# Mutating a minibinder against a CheW-like domain

The target is a CheW-like domain-containing protein from Burkholderiales, and the sequence here may be just one domain of it.

Target sequence: MSRASLREFQTHLAQRLTAAQSGQAPSRWLAVLAGQWRFLLPLEFSGEISPMQHCAPLPHALPWFLGLVSLRGQVCGVVHLGRFMGEDAAALTPQARLIQFAPALDINTALLVDQLVGLRNPDQLQKVLRVQEDGLGEGVHPWLGSTYRDAEQNLWHEVDLLALAENEQFLSVT

The starting design, an 82-residue minibinder: MDLEYIVKLVDYAIENRKSKKSPSNARGDLRQLRLALRALLSRNISVPKEYREKLYRAAFEEKDDDAAYEAWKEFKKALMAQ

Here is the predicted structure of the unmutated complex.
Amino acid sequence: MSRASLREFQTHLAQRLTAAQSGQAPSRWLAVLAGQWRFLLPLEFSGEISPMQHCAPLPHALPWFLGLVSLRGQVCGVVHLGRFMGEDAAALTPQARLIQFAPALDINTALLVDQLVGLRNPDQLQKVLRVQEDGLGEGVHPWLGSTYRDAEQNLWHEVDLLALAENEQFLSVT
Amino acid sequence: MDLEYIVKLVDYAIENRKSKKSPSNARGDLRQLRLALRALLSRNISVPKEYREKLYRAAFEEKDDDAAYEAWKEFKKALMAQ
Repeated sequence: MSRASLREFQTHLAQRLTAAQSGQAPSRWLAVLAGQWRFLLPLEFSGEISPMQHCAPLPHALPWFLGLVSLRGQVCGVVHLGRFMGEDAAALTPQARLIQFAPALDINTALLVDQLVGLRNPDQLQKVLRVQEDGLGEGVHPWLGSTYRDAEQNLWHEVDLLALAENEQFLSVT
Repeated sequence: MDLEYIVKLVDYAIENRKSKKSPSNARGDLRQLRLALRALLSRNISVPKEYREKLYRAAFEEKDDDAAYEAWKEFKKALMAQ
């Protein structure tokens, strides 16, 4: 990620606070692609964004745990959410990003996403109320929140980052 | 994977662990220290076996931070002497 791109995200977060003070709907989520999945990561529980870096592998780790990396002197585990959903590994793109959990969650983990699409607010999405329309089939994912549909009819799945940080499968990397 | 990088990760993990004042803020740092040490100790490293055993015992069996930090210093010194 370029310094200009990071500065743009910081500017958007500041605009969110200004919009809330003026009564406008602020951005609520980071919209990301990971494998075939479209996720909404709550800004409240998201931390610093970094370019993908080489990871030190952990032998016998599950396929979705890529290994360990140093991000500004902090050691983080790296998890790809598409692989966590069960997908096979795919080649990384230059658009890949690491998104840390907010420090308050105290998990020292970064989510590897294939692309950071941008910021989203509730006015841009329509909540999907019927379970059969959420695109999850019979899958049970206690760390997912609501599902939303955008104007192009794509489905977006909100990630409950707090629940994910405490999820037993997520924490059991071997 | 580059052994030098894994050594750097263990160094960072120890420093991050030592800098925490509150146990509730230390969960992530402890977890990553343990994972970094597993990554290190899974490698074929040409130091005398007693250094690996002392580090493993301090970190995973005794779970004594100070002993683990001292065992790590000895391990690094032995590694650099190769």

The site on the target includes the strand residues Leu68 to Ser70 and Val75, loops around Ala56 to Pro59, Gly73 and Asp106 to Asn108, and the helical Leu171. The binder meets this surface with its first two helices. Every structure and binding effect described here is a model prediction, and none is an experimental finding. Each round mutates the best design so far, called the reference, and is compared with it.

1. Glutamine 32, in the binder's second helix, is mutated to methionine. The glutamine lies against target Val75 and Asn108 and hydrogen-bonds to the Asn108 backbone. The variant is expected to be a stronger binder and becomes the reference. Met32 keeps both neighbours and reaches target Cys76, while binder Leu9 picks up target Val75. The glutamine's hydrogen bond disappears, as do those from binder Gly28 to target Asn108 and from binder Arg43 to target Pro57. A flexible, nonpolar side chain probably suits the surface around Val75 well enough to outweigh these losses.

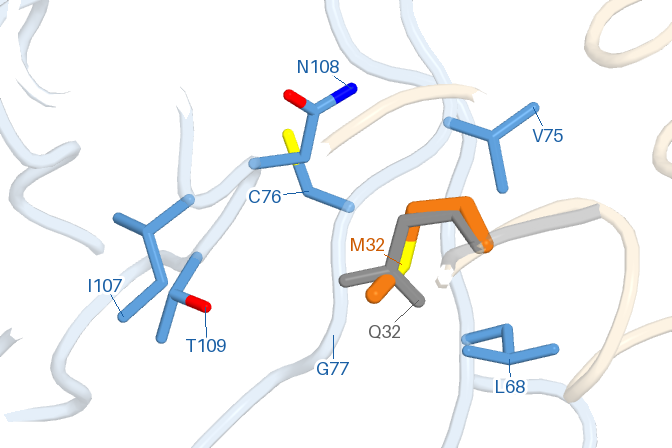
Binder glutamine 32 (gray) to methionine (orange), with target Leu68, Val75, Cys76, Gly77, Ile107, Asn108 and Thr109 in blue. Dashes in these pictures mark polar contacts in a single prediction; the text counts only contacts that most of the models share.

2. Next comes arginine 31 to leucine, also in the second helix. The arginine rests on target Leu171 and hydrogen-bonds to its backbone. A far weaker binder is expected, so Arg31 stays. The variant cannot be placed reliably on the target, leaving its contacts unknown. Leucine is shorter and its side chain cannot donate a hydrogen bond, so the mutation plausibly removes an important anchor.

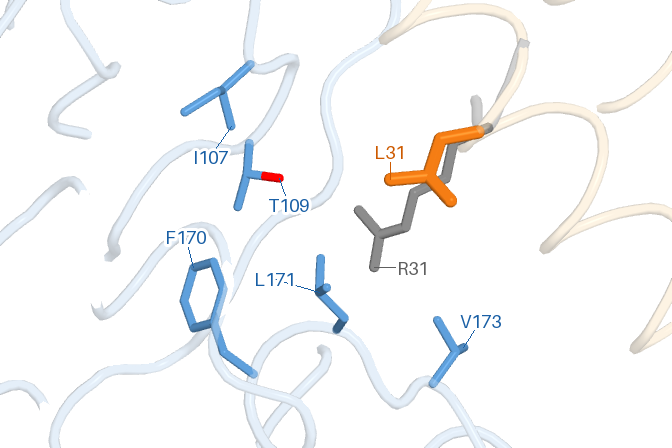
Binder arginine 31 to leucine, with target Ile107, Thr109, Phe170, Leu171 and Val173.

3. In the first helix, tyrosine 12 to phenylalanine removes the hydroxyl from a ring that touches target Ser70. Predicted binding is about the same, and the reference is kept. Phe12 contacts target Ser70 and Gly73, which suggests that the ring can sit here without help from the hydroxyl.

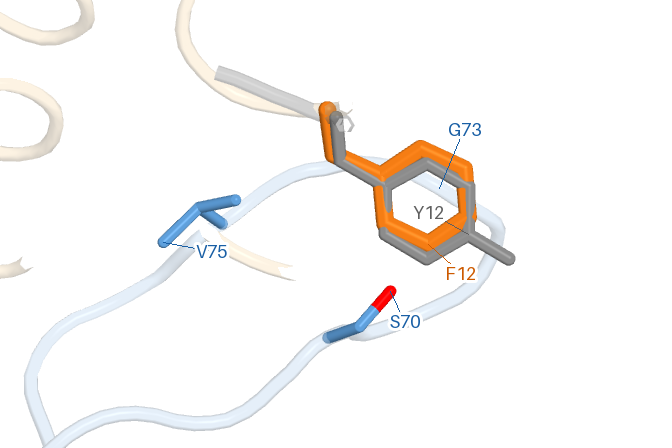
Binder tyrosine 12 to phenylalanine, beside target Ser70, Gly73 and Val75.

4. This round pairs tyrosine 12 to isoleucine with alanine 39 to isoleucine. The tyrosine leans on target Ser70, while the alanine, in the second helix, only grazes target Pro57, Leu58 and Pro59. The result is expected to be a stronger binder, and both mutations enter the reference. Ile12 now meets target Gln74 and Val75. Ile39 fits against target Ala56, Pro57, Leu58 and Leu68, and binder Leu35 also gains contact with Leu58. Fuller coverage of this nonpolar surface is a likely explanation, although the contributions of the two mutations cannot be separated.

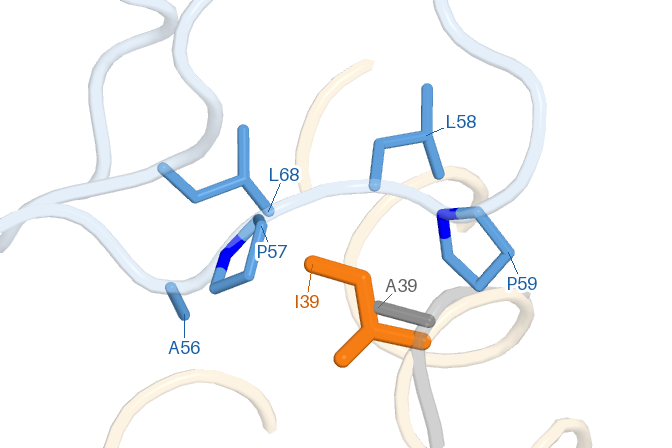
Binder alanine 39 to isoleucine, with target Ala56, Pro57, Leu58, Pro59 and Leu68.

5. Serine 19, a first-helix residue with no lasting target contact, is mutated to lysine. The variant is expected to bind about as well as the reference and is not adopted. Lys19 finds no steady partner either, so its added length and positive charge probably lie too far from the target to matter.

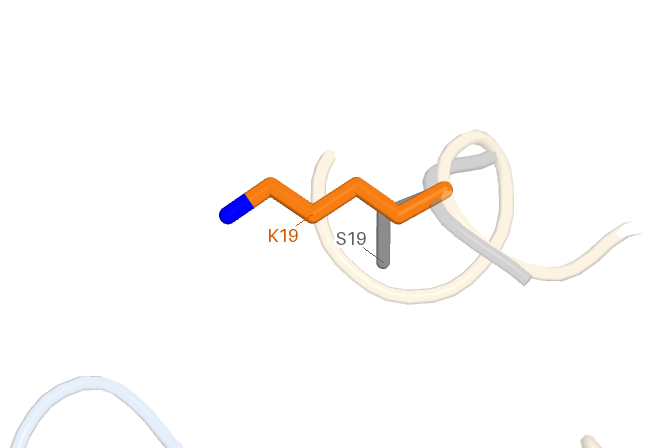
Binder serine 19 to lysine, with no target residue near enough to show.

6. The second helix receives asparagine 25 to glutamine and leucine 35 to phenylalanine. The asparagine brushes target Asp106, and the leucine sits among target Leu58, Phe65 and Leu68. This design is expected to be a much weaker binder, and both mutations are dropped. Gln25 makes only glancing contact with target Gln74, Asp106 and Asn108, while Phe35 keeps the leucine's partners and adds target Val173. Binder Ser24 gains a hydrogen bond to target Asp106 and binder Arg38 meets target Leu58, but the backbones of binder Arg27 and Gly28 lose their hydrogen bonds to Asp106. The bulky ring may shift the helix, though this round cannot assign the loss to either mutation.

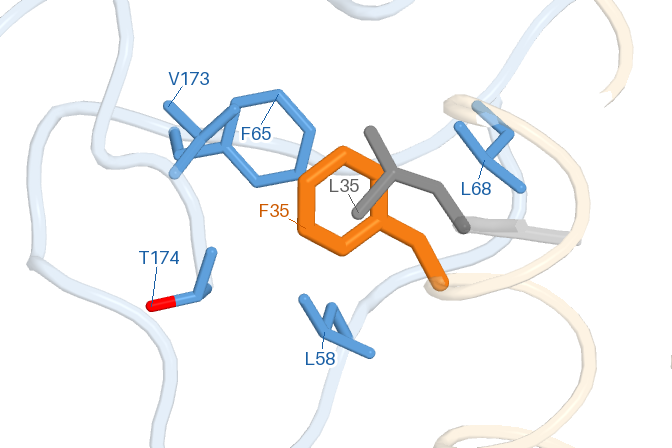
Binder leucine 35 to phenylalanine, among target Leu58, Phe65, Leu68, Val173 and Thr174.

7. Asparagine 25 to glycine removes the binder side chain that skims target Asp106. Little change in binding is expected, and Asn25 remains. Gly25 is still in faint contact with Asp106, so the asparagine's amide appears to contribute little.

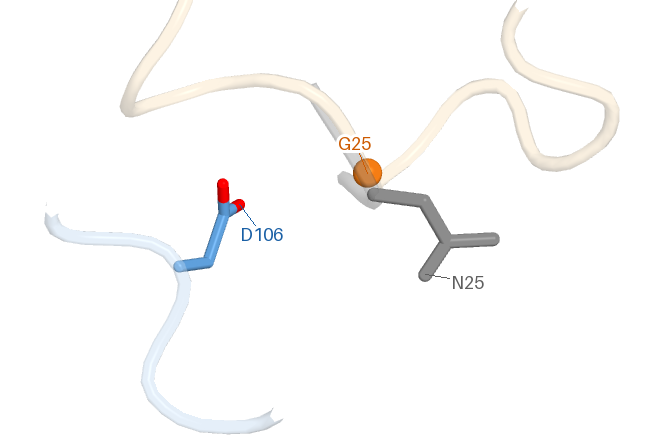
Binder asparagine 25 to glycine, near target Asp106.

8. Tyrosine 5 to phenylalanine is combined with asparagine 25 to glutamine. The tyrosine, in the first helix, lies on target Ala56 and hydrogen-bonds to the backbone of target Ser70; the asparagine just reaches target Asp106. The pair is expected to give a comparable binder and is not carried forward. Phe5 keeps the Ala56 contact without the hydrogen bond, and binder Leu9 loses target Val75. Binder Gln25 and Ser24 both touch and hydrogen-bond to target Asp106, perhaps making up for backbone bonds to it that binder Arg27 and Gly28 lose. Because Gln25 is tolerated here, Phe35 becomes the likelier cause of the loss in round 6, though it has not been tested alone.

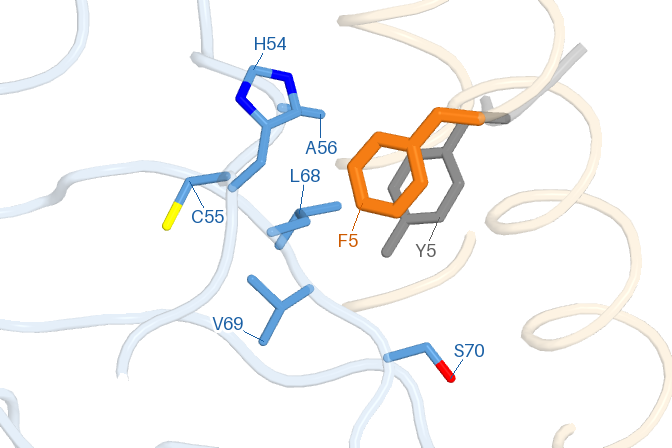
Binder tyrosine 5 to phenylalanine, with target His54 to Ala56 and Leu68 to Ser70.

9. The mutations are isoleucine 12 to threonine and serine 24 to alanine. The isoleucine contacts target Gln74 and Val75, and the serine, in the second helix, lightly touches target Asp106. Expected binding is essentially level, so the reference stands. Thr12 retains only Val75, and Ala24 stays at the fringe of Asp106. Binder Ala13 now touches target Val75, and binder Asn16 hydrogen-bonds to that residue's backbone. However, binder Leu9 loses target Leu68, and binder Asp29 comes close to the similarly charged target Asp106. These gains and losses may roughly cancel.

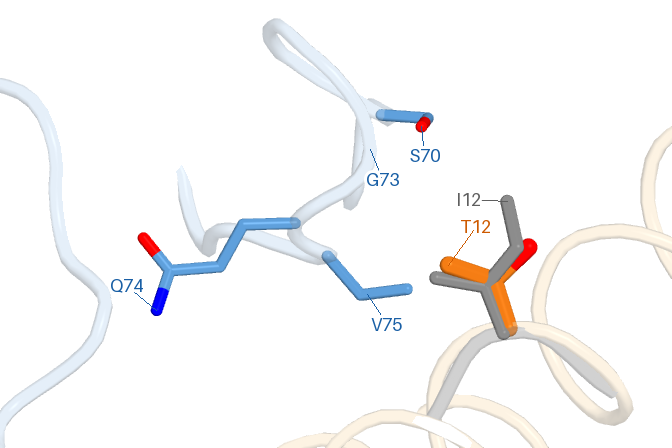
Binder isoleucine 12 to threonine, with target Ser70, Gly73, Gln74 and Val75.

10. Alanine 13, in slight contact with target Val75 from the first helix, is mutated to asparagine. The variant is expected to be a weaker binder and is set aside. Asn13 presses against Val75, and the backbone of binder Ala26 gains a hydrogen bond to target Asp106. Added contact need not help: an amide placed against a nonpolar side chain probably gives up bonds to water without getting a partner in return.

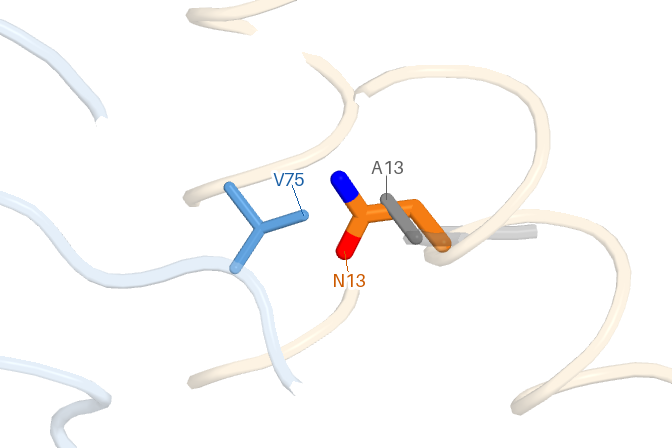
Binder alanine 13 to asparagine, next to target Val75.

11. At the end of the second helix, serine 42 to methionine lengthens a side chain that rests on target Pro59. Neither a stronger nor a weaker binder is expected, and Ser42 is retained. Met42 spans target Pro59 and His60, while binder Leu35 loses contact with target Leu58. The extra reach at the edge of the site seems to be worth little.

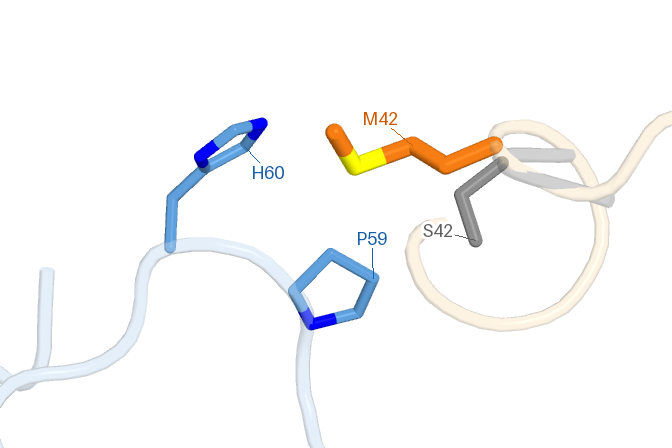
Binder serine 42 to methionine, with target Pro59 and His60.

12. Serine 42 to histidine puts a ring in place of the same small neighbour of target Pro59. The prediction is for similar binding, which leaves the reference unchanged. His42 also touches target Pro59 and His60, this time with no loss elsewhere. That two quite different side chains reach His60 without benefit suggests that this contact matters little.

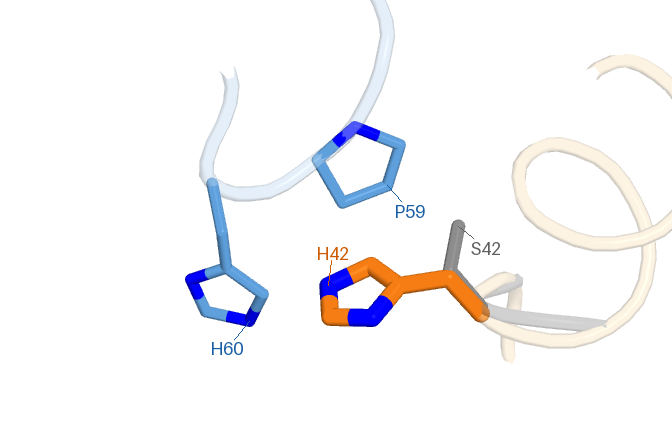
Binder serine 42 to histidine, with target Pro59 and His60.

13. Binder asparagine 25, with its marginal contact to target Asp106, is mutated to tyrosine. The variant is expected to be an equivalent binder and is not kept. Despite its size, Tyr25 still only brushes Asp106, so the ring apparently finds no useful surface to cover.

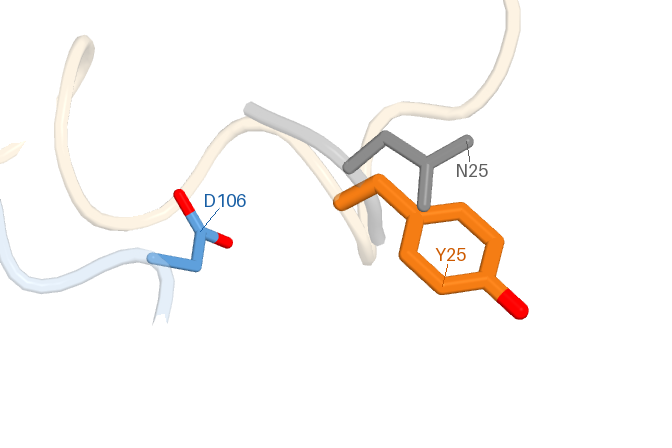
Binder asparagine 25 to tyrosine, near target Asp106.

14. One position along the second helix, alanine 26 to glycine trims a residue that scarcely meets target Asp106. Predicted binding hardly moves, and the alanine stays. The Gly26 backbone forms a hydrogen bond to Asp106. Competition from water, or glycine's lower preference for helices, may cancel the value of that bond.

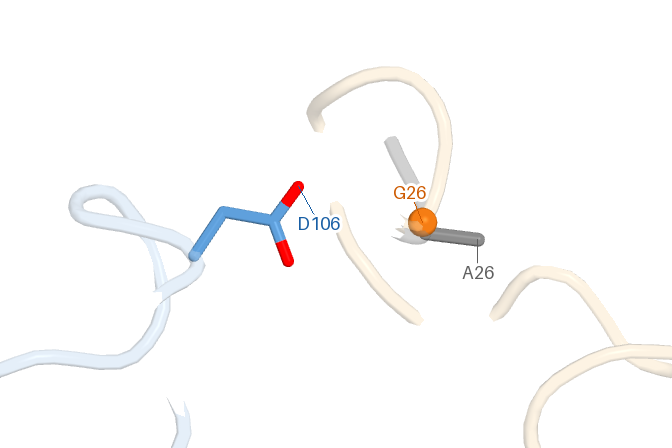
Binder alanine 26 to glycine, near target Asp106.

15. Isoleucine 12 to arginine brings a charge to the binder position that lies against target Gln74 and Val75. A binder of much the same strength is expected, so the reference keeps Ile12. Arg12 touches target Gly73 and Val75 and forms no salt bridge. The nonpolar stem of its side chain may stand in for the isoleucine.

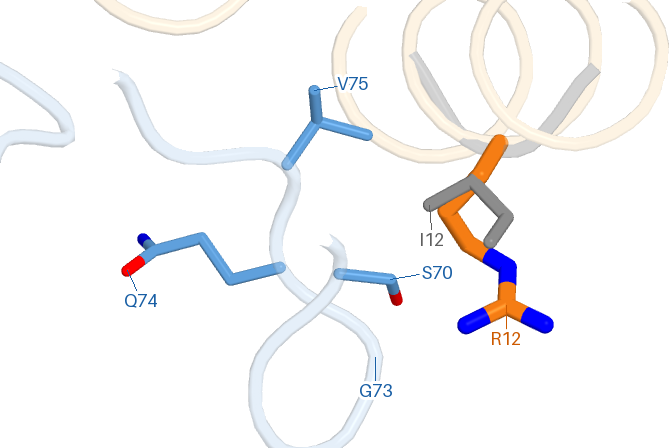
Binder isoleucine 12 to arginine, with target Ser70, Gly73, Gln74 and Val75.

16. Isoleucine 12 to glutamine replaces the same partner of target Gln74 and Val75 with a neutral, polar residue. This variant is expected to be on a par with the reference and is not taken forward. Gln12 trades those contacts for one with target Gly73 and a hydrogen bond to target Ser70. The position appears to offer several ways of meeting the target that are of similar value.

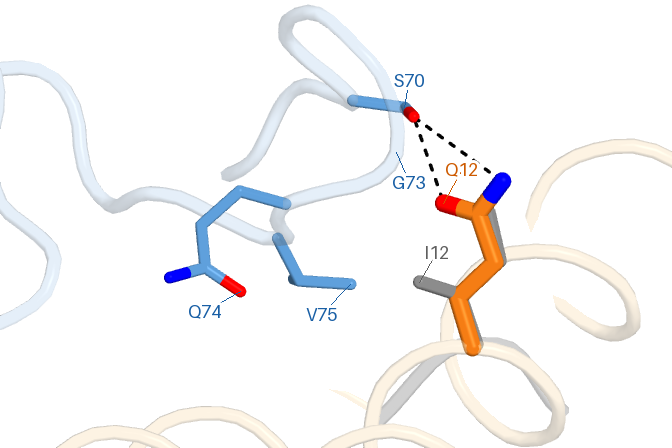
Binder isoleucine 12 to glutamine, with target Ser70, Gly73, Gln74 and Val75.

17. The first helix takes tyrosine 5 to arginine together with leucine 9 to tyrosine. Tyr5 touches target Ala56 and bonds to the backbone of target Ser70, while Leu9 lies across target Leu68, Val69, Ser70 and Val75. No clear difference in binding is expected, and neither mutation is adopted. Arg5 gives up the old contacts and hydrogen-bonds to the backbone of target His54. Tyr9 keeps all the leucine's partners and supplies its own bond to the Ser70 backbone, so one mutation may compensate for the other.

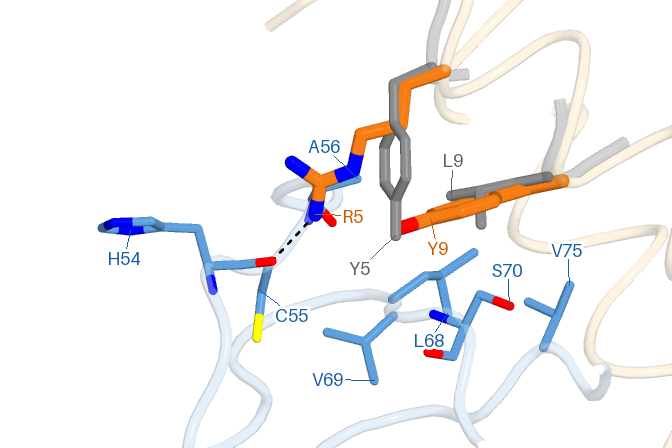
Binder leucine 9 to tyrosine and tyrosine 5 to arginine, with target His54 to Ala56, Leu68 to Ser70 and Val75.

18. Leucine 9 to glycine removes the binder side chain that meets target Leu68, Val69, Ser70 and Val75. The variant is expected to be a far weaker binder, and Leu9 is kept. No dependable arrangement of the complex emerges, so there are no new contacts to read. Glycine probably leaves a gap over the target's strands and may also destabilize the binder's first helix.

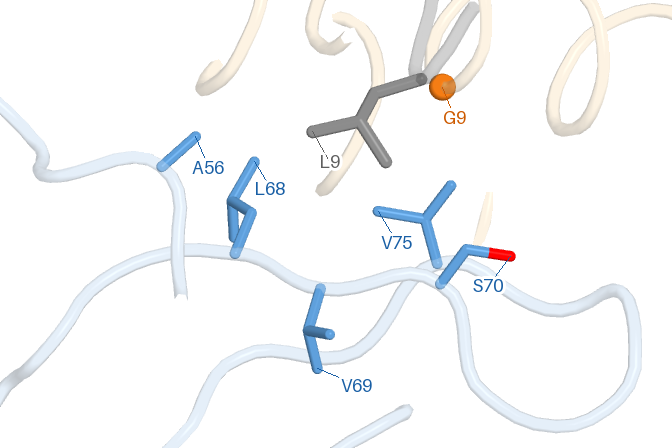
Binder leucine 9 to glycine, overlaid on the reference's pose, with target Ala56, Leu68, Val69, Ser70 and Val75.

The best design overall is the reference from round 4, which is expected to be a stronger binder than the starting design. It carries tyrosine 12 to isoleucine, glutamine 32 to methionine and alanine 39 to isoleucine.

Final sequence: MDLEYIVKLVDIAIENRKSKKSPSNARGDLRMLRLALRILLSRNISVPKEYREKLYRAAFEEKDDDAAYEAWKEFKKALMAQ

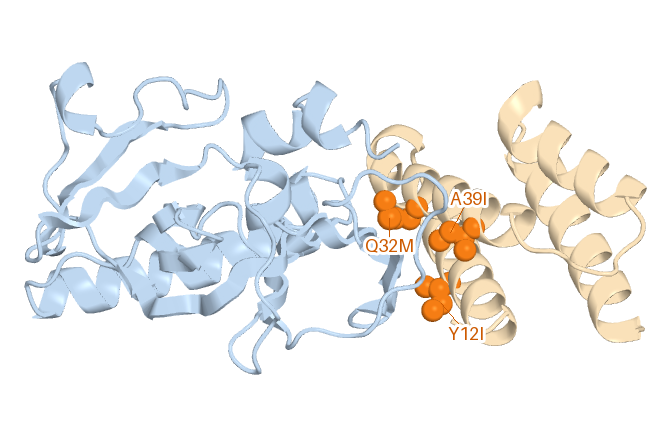
The final complex, with the target in pale blue, the binder in pale orange and the side chains that differ from the start as orange spheres.

Against this target, the predictions favor nonpolar side chains across the middle of the site. Binder position 9 needs some bulk over target Leu68 to Ser70 and Val75: leucine serves, as does tyrosine when paired with Arg5. Methionine is preferred to glutamine at position 32, beside target Val75 and Cys76. Binder Leu35 and Ile39 cover the patch around target Leu58 and Leu68, although the gain with Ile39 is seen only together with Ile12. Around this core, the favored design keeps polar links from binder Arg31 to the backbone of target Leu171, and from binder Arg27, Gly28 and Asp29 to the target loop bearing Asp106 and Asn108.

Binder position 12 accepts nonpolar, polar and positively charged side chains, and positions 19, 24, 25, 26 and 42 offer no predicted gain with the residues tried. The predictions argue against stripping the side chain from position 9, exchanging Arg31 for leucine and placing an amide at position 13 against target Val75. With less certainty, they also argue against enlarging Leu35 to phenylalanine.